# A nanobody against a Bacteroidota N-acetyltransferase domain-containing protein

The target is an N-acetyltransferase domain-containing protein from Bacteroidota.

Target sequence: MKEEFLTIPLVKNETDHQYEITIDGSKAFITYRENPAMITLLHTEVEPALQGNGASTAVIEKTLDAIEQSGKKLNPLCPLVVAYIKRHPEWKRIVTEQSKSLD

Starting nanobody, numbered sequentially along the chain: QVQLQESGGGLVQAGGSLRLSCAASGYTSSILAMGWYRQAPGKEREFVAAITRSGNTNYADSVKGRFTISRDNAKNTVYLQMNSLKPEDTAVYYCAAAPRSRYFFTYWGQGTQVTVSS

Predicted structure:
């Protein structure tokens, strides 16, 4: 864990439909689509300067927390998010019933 | 578990200053970062400032140069010095803390009202 990532706010970019963090000018982000009850996470990207330093874990965890705080359910289609939830199954508490079969 | 207790909110005229405090109690050795968020009526909660145990800080652009976050590690307390206050700073201010194991704030205070009159 990189301690300094804790001070970096998650931004929900509603223009480009992505949750993002910016660290020294480089982004890590997760694209989404949304309806009133649910957020679907589609694709995670980490710009090269941030690769290998935990930025994907940081943006995933911040995004899962933001979705839980919003009261919506999660449909995890992004492979990195799916893999993260398999390692951290407590997050199944916010996953839609249809998606809980993604074991 | 960690409890957070905010203080120092109130009513102040534009151009004035306030200092918010947030005292952490409980298993405070687990905390790596503390910070402040605010929520104005009808708006989403927004990031204001955060500080790590080692002293690394970050600020929202809207408060840079006016607000200063600081930490007293011996007291497990963070402070937000708010100078040059504007009516748009009016909000409920929430203290938050993040543990060693997460990249997000898991502990939240009850909030303290800051009202800046014009």
């Amino acid at each position: 864990m990189k301690e300094e990532f804790l001070t970096i706010p998650l931004v929900k970019n509603e223009t480009d439909h992505q949750y993002e963090i910016t660290i020294d000018g480089s982004k890590a982000f997760i694209t989404y689509r949304e309806n009133p009850a649910m957020i679907t996470l589609l694709h995670t990207e980490v710009e090269p300067a941030l690769q290998g330093n935990g930025a994907s874990t940081a943006v995933i965890e911040k995004t899962l927390d933001a979705i839980e705080q919003s009261g919506k359910k999660l449909n995890p289609l992004c492979p990195l998010v799916v893999a993260y939830i398999k390692r951290h199954p407590e997050w199944k508490r916010i996953v839609t019933e249809q998606s809980k079969s993604l074991d | 578990q960690v409890q957070l207790q905010e203080s120092g909110g109130g009513l102040v005229q534009a151009g004035g200053s306030l200092r918010l405090s947030c005292a952490a109690s409980g298993y405070t050795s687990s905390i790596l970062a503390m910070g402040w968020y605010r929520q104005a009526p009808g708006k989403e909660r927004e990031f204001v400032a955060a500080i790590t145990r080692s002293g690394n800080t970050n600020y929202a652009d809207s408060v840079k140069g006016r607000f200063t976050i600081s930490r007293d590690n011996a007291k497990n307390t963070v402070y937000l010095q708010m100078n040059s206050l504007k009516p748009e700073d009016t909000a409920v201010y929430y203290c938050a803390a993040a543990p060693r194991s997460r990249y997000f704030f898991t502990y939240w205070g009850q909030g303290t009202q800051v009202t800046v009159s014009s």

All structures and effects on binding described here are computed predictions, not measurements.

## Trial 1: Tyr103→Phe

Binder Tyr103, in CDR3, lies against target Met1, Phe5, Thr57, Ala58, Glu61 and Lys62, and its side chain hydrogen-bonds to the backbone of target Lys2. The predicted affinity of the Phe variant comes out far behind that of the starting design, which remains the baseline. The variant cannot be placed reliably on the target, suggesting that the hydroxyl helps anchor this version of the loop.

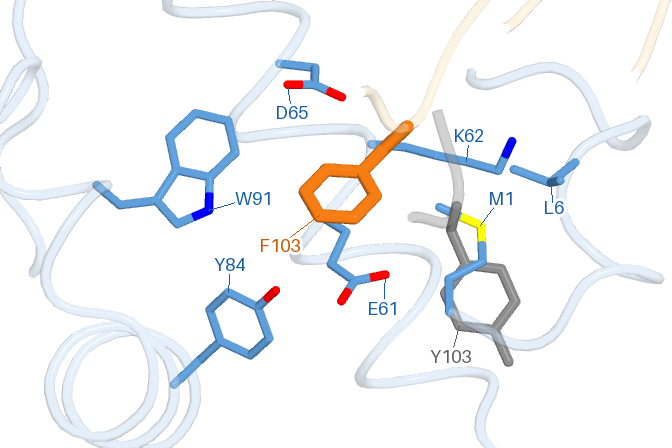
Tyr103→Phe near target Met1, Glu61 and Lys62, with the old side chain gray, the new one orange and target residues blue. The close-ups each come from a single predicted structure, whose polar contacts are dashed; the text counts only contacts that most of the models share.

## Trial 2: Asn56→Ile + Arg100→Glu + Phe104→Asn

Binder Asn56 touches target Glu4 and hydrogen-bonds to Thr7, Arg100 grazes target Met1, and Phe104 rests on target Glu61, Asp65 and Trp91. Against the baseline, predicted binding is about a tie, and the substitutions are not kept.

The pose shifts: Ile56 meets target Glu3 and Glu4, Glu100 has no lasting contact, and Asn104 hydrogen-bonds to target Lys62 and Asp65. Binder Arg102 moves its salt bridge from target Glu90 to Asp65, while Tyr103 loses its bond to target Lys2. Gains and losses may cancel.

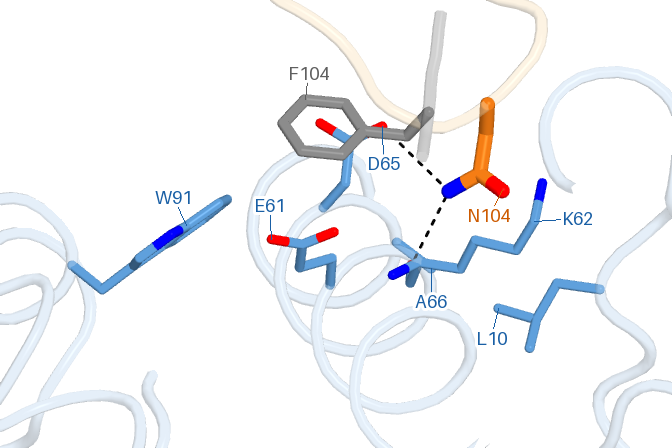
Phe104→Asn near target Glu61, Lys62, Asp65 and Trp91.

## Trial 3: Asn56→Ile + Tyr103→Phe + Phe104→Asn

Binder Asn56 contacts target Glu4 and Thr7, while the rings at 103 and 104 share the target helix around Glu61. Together the substitutions help predicted binding, and this variant becomes the baseline.

In a shifted pose, Ile56 lies against target Glu3 and Glu4, and Phe103 sits among target Met1, Glu61, Lys62, Asp65 and Trp91. Asn104 hydrogen-bonds to target Asp65 and the Lys62 backbone. Binder Arg102 again pairs with Asp65, and Thr52 gains a hydrogen bond to target Glu3. Since Phe103 fares badly alone, its companions probably support an arrangement that no longer needs the hydroxyl.

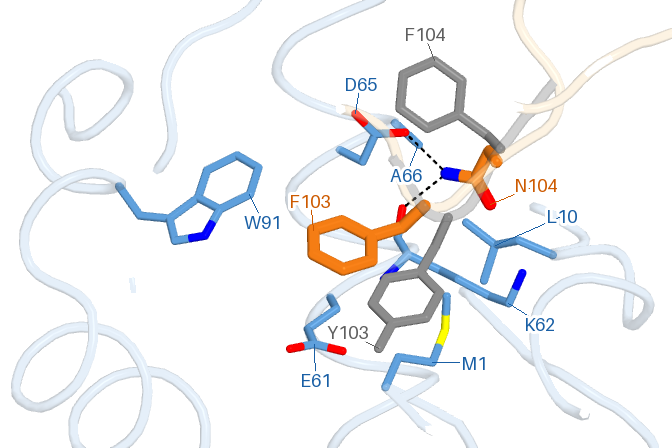
Tyr103→Phe + Phe104→Asn near target Met1, Lys62, Asp65 and Trp91, with the old binder laid onto the new pose.

## Trial 4: Asn104→Tyr

Binder Asn104 hydrogen-bonds to both Lys62 and Asp65 on the target helix. With tyrosine there, predicted binding moves sharply downward, so Asn104 stays. The ring touches target Asp65 and hydrogen-bonds to Gln69, but the original bonds vanish. A short amide, able to both donate and accept, seems better matched to this spot.

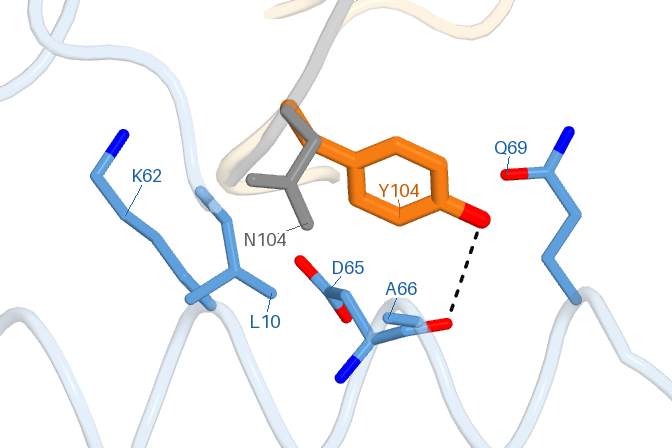
Asn104→Tyr near target Lys62, Asp65 and Gln69.

## Trial 5: Ser54→Thr + Arg102→Phe + Phe103→Arg

Binder Ser54 hydrogen-bonds to target Glu3, Arg102 forms a salt bridge with target Asp65, and Phe103 contacts target Met1, Trp91 and the helix. The computed verdict is a large loss, and the baseline stands.

Thr54 still bonds to Glu3, and Arg103 pairs with target Glu61 and Asp65. However, Phe102 cannot form a salt bridge, position 103 leaves Trp91, and binder Asn104 loses its bonds to Asp65. The new ion pairs apparently do not repay these losses.

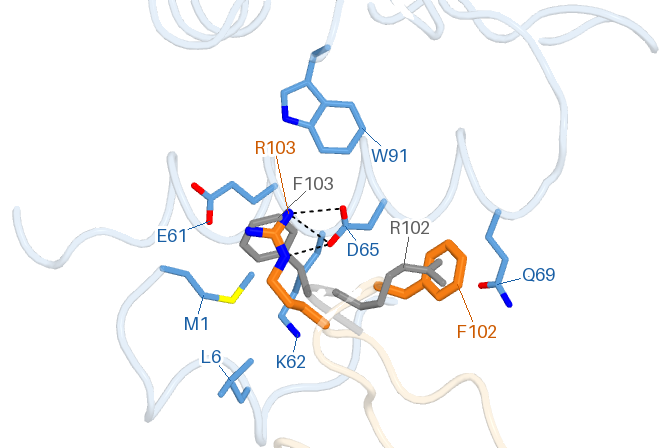
Arg102→Phe + Phe103→Arg near target Glu61, Asp65, Gln69 and Trp91.

## Trial 6: Ala50→Tyr

Binder Ala50, in CDR2, sets its methyl group against target Thr7. Tyrosine is a major setback for predicted binding and is discarded. No dependable pose emerges, plausibly because the ring needs more room than this close approach allows.

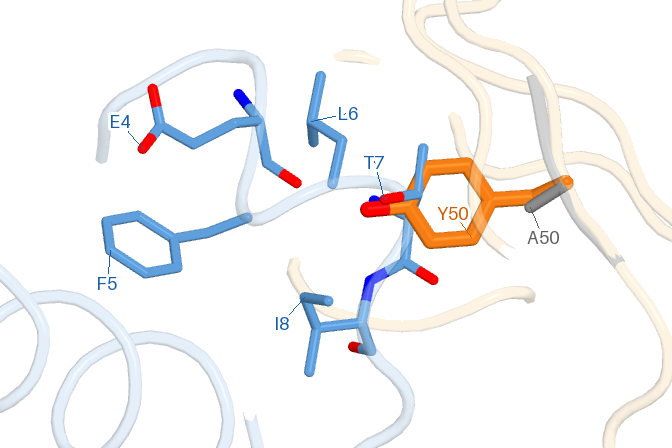
Ala50→Tyr near target Leu6, Thr7 and Ile8, with the variant laid onto the earlier design's pose.

## Trial 7: Asn104→Trp

Binder Asn104 links target Lys62 and Asp65 through hydrogen bonds. The modelled affinity of the Trp variant falls far behind the baseline, which is retained. The indole lies instead along target Leu6, Thr7, Ile8 and Pro9, and this packing seems a poor exchange for polar bonds to the helix.

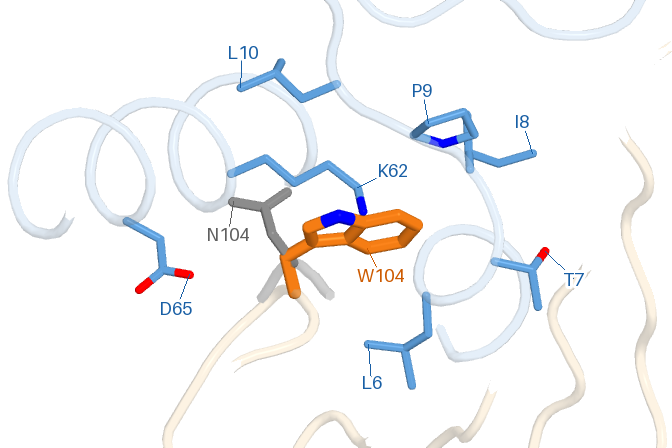
Asn104→Trp near target Leu6 through Leu10, Lys62 and Asp65.

## Trial 8: Thr106→Ser

Binder Thr106, in CDR3, has no persistent contact with the target. In predicted binding, the advantage goes to the variant, which becomes the baseline. Ser106 also stays off the target, and binder Phe103 loses a backbone hydrogen bond to target Asp65, so the contacts do not explain the gain.

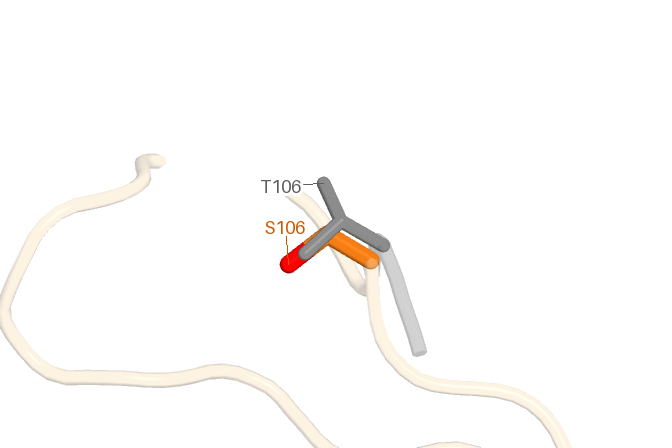
Thr106→Ser, with no target residue close enough to be drawn.

## Trial 9: Arg102→Phe + Phe103→Tyr + Asn104→Val

All three binder residues meet target Asp65: Arg102 by a salt bridge, Phe103 by packing and Asn104 by a hydrogen bond. Replacing them greatly hurts predicted binding, and the baseline is unchanged. The new residues still touch the target helix, but the salt bridge, the hydrogen bonds from position 104 and the contact with target Trp91 disappear. Lost polar pairing is a likely cause, though no single substitution can be blamed.

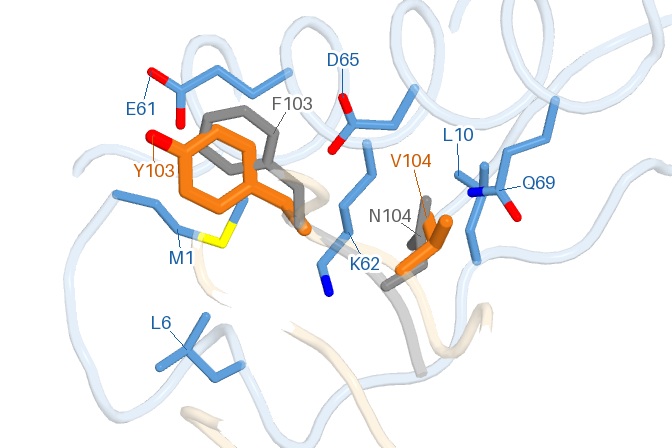
Phe103→Tyr + Asn104→Val near target Leu10, Glu61, Lys62 and Asp65.

## Trial 10: Phe105→Tyr

Binder Phe105 only brushes target Leu6. Expected binding moves downward with tyrosine, so Phe105 stays. Tyr105 gains a hydrogen bond to the Leu6 backbone, which perhaps fails to repay the cost of stripping water from the hydroxyl.

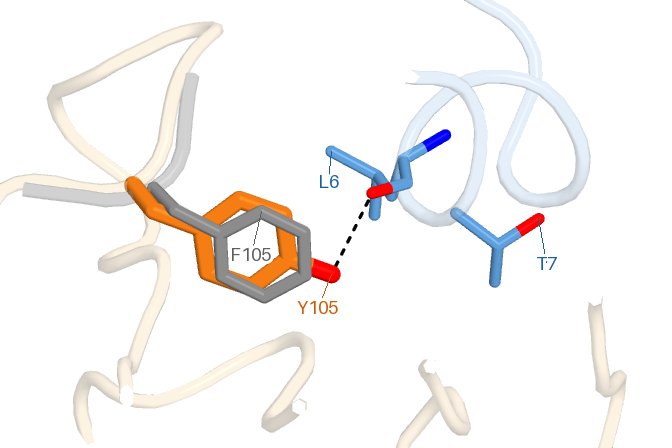
Phe105→Tyr near target Leu6 and Thr7.

## Trial 11: Leu32→Ile + Ser54→Asn + Phe103→Tyr

Binder Leu32, in CDR1, touches target Leu6, Ser54 bonds to target Glu3 through both side chain and backbone, and Phe103 lies beside target Met1 and Trp91. The predicted verdict is a loss, and none of the substitutions is kept. Ile32 and Tyr103 preserve their predecessors' contacts, while Asn54 bonds to Glu3 through its side chain only. The missing backbone bond may contribute, but the three effects cannot be separated.

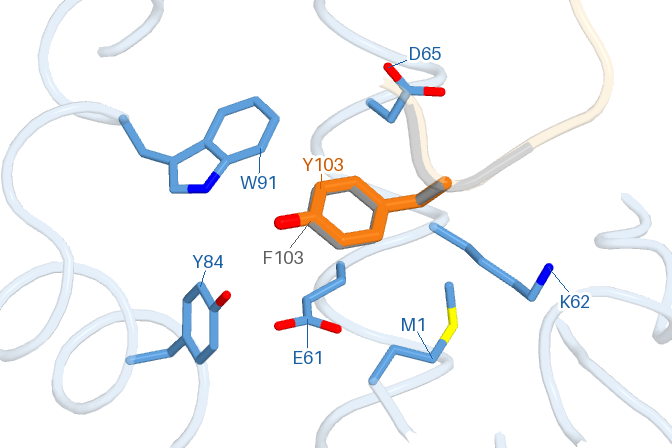
Phe103→Tyr near target Met1, Glu61, Lys62, Asp65 and Trp91.

## Trial 12: Ala98→Thr

Binder Ala98, early in CDR3, makes no sustained contact with the target. Threonine improves predicted binding and joins the baseline. It only skims target Leu6, but binder Phe103 regains its backbone hydrogen bond to target Asp65, so the benefit may come from how the loop is held.

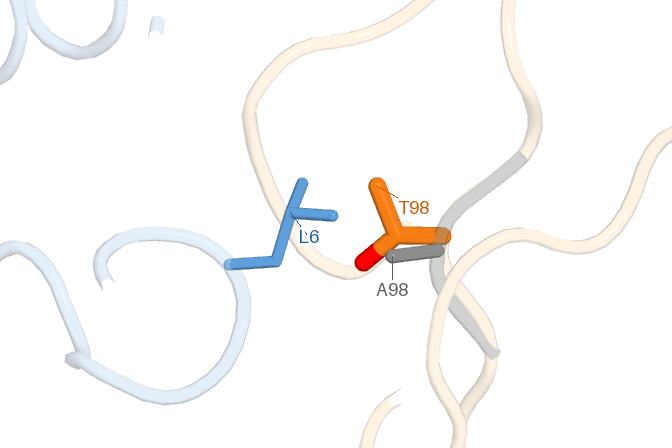
Ala98→Thr near target Leu6.

## Trial 13: Thr98→Leu

Binder Thr98 just reaches target Leu6. The predicted affinity of the Leu variant comes out about even with the baseline, and Thr98 is retained. Leucine makes fuller contact with Leu6, but binder Ser54 loses its backbone bond to target Glu3, possibly offsetting the added packing.

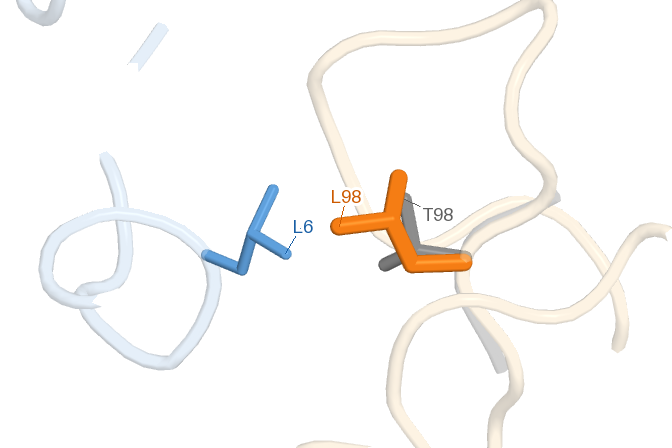
Thr98→Leu near target Leu6.

## Trial 14: Ala50→Ser + Ile51→Pro + Phe105→Tyr

Binder Ala50 rests on target Thr7, Ile51 grazes the same residue, and Phe105 lightly meets target Leu6. Predicted binding strongly favors the baseline, which stands. The contacts change too little to explain this. Proline may distort the strand leading into the CDR2 loop, and Tyr105 is already unfavorable alone.

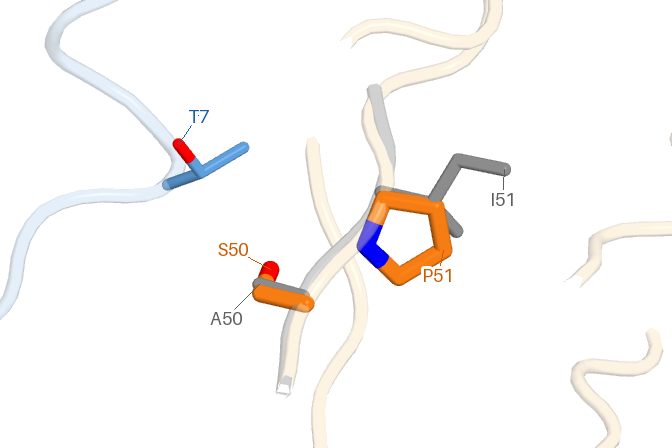
Ala50→Ser + Ile51→Pro near target Thr7.

## Trial 15: Asn104→Asp

The amide of binder Asn104 hydrogen-bonds to target Asp65 and the Lys62 backbone. Aspartate severely hurts modelled binding and is not adopted. It forms a salt bridge with Lys62 but loses the earlier hydrogen bonds. With size nearly unchanged, the likely causes are the missing donor and a negative charge beside Asp65.

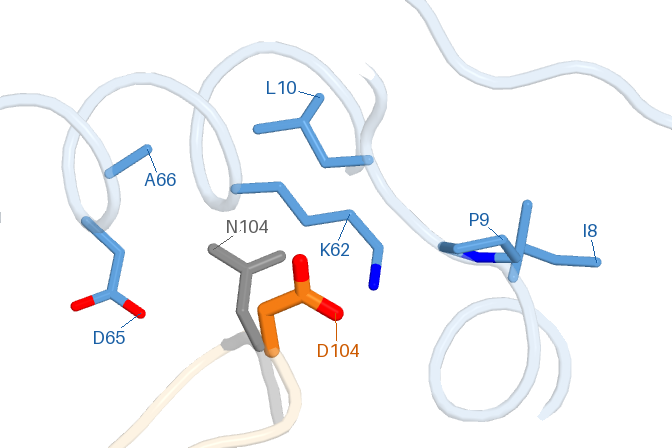
Asn104→Asp near target Leu10, Lys62 and Asp65.

## Trial 16: Arg102→Asn

Binder Arg102 lies along target Asp65 and Gln69, forming a salt bridge with the former. Predicted binding turns steeply downward with asparagine, so Arg102 stays. Asn102 hydrogen-bonds to Asp65 but no longer reaches Gln69, suggesting that arginine's charge and length both count.

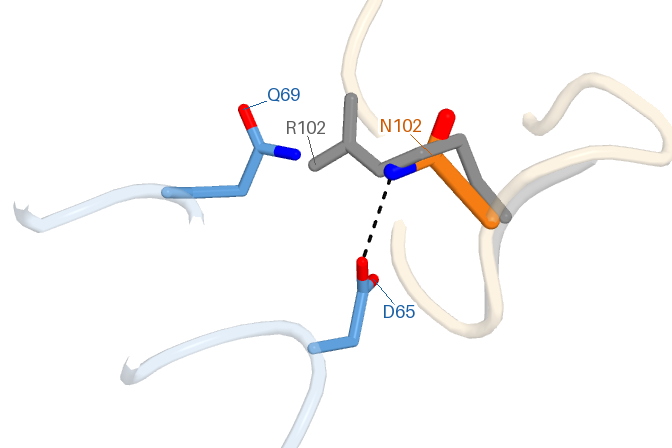
Arg102→Asn near target Asp65 and Gln69.

## The resulting design

The best design carries Asn56→Ile + Ala98→Thr + Tyr103→Phe + Phe104→Asn + Thr106→Ser. It is predicted to bind far better than the starting nanobody, with a confidently modelled interface.

Final sequence: QVQLQESGGGLVQAGGSLRLSCAASGYTSSILAMGWYRQAPGKEREFVAAITRSGITNYADSVKGRFTISRDNAKNTVYLQMNSLKPEDTAVYYCAATPRSRFNFSYWGQGTQVTVSS

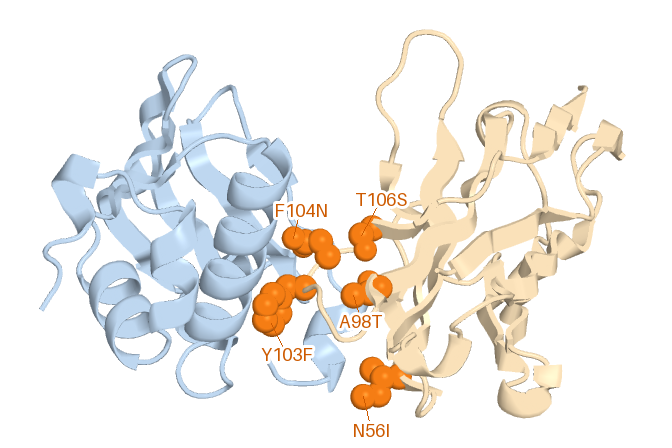
The final complex, with the target pale blue, the binder pale orange and side chains that differ from the start as orange spheres.

## What this target wants from a binder

The predictions favor three consecutive CDR3 residues gripping the target helix around Lys62 and Asp65. Binder position 102 suits a long, positive side chain that pairs with Asp65. Position 103 suits phenylalanine reaching target Met1 and Trp91, in the company of binder Ile56 and Asn104. Position 104 suits a small, neutral amide, and tyrosine, tryptophan and aspartate there each sharply weaken predicted binding.

A second patch holds the target's N-terminal stretch. Binder Thr52 and Ser54 offer small polar side chains to target Glu3, with Ile56 packed alongside. Binder Leu32 and Phe47 give nonpolar contact to target Leu6 and Pro9, while binder Ala50 and Asn58 meet target Thr7. At the margins, the predictions favor threonine or leucine at binder position 98 and serine at 106.

They argue against a bulky ring at binder position 50, tyrosine at 105, and giving up the polar bonds to target Asp65 for extra packing or another salt bridge.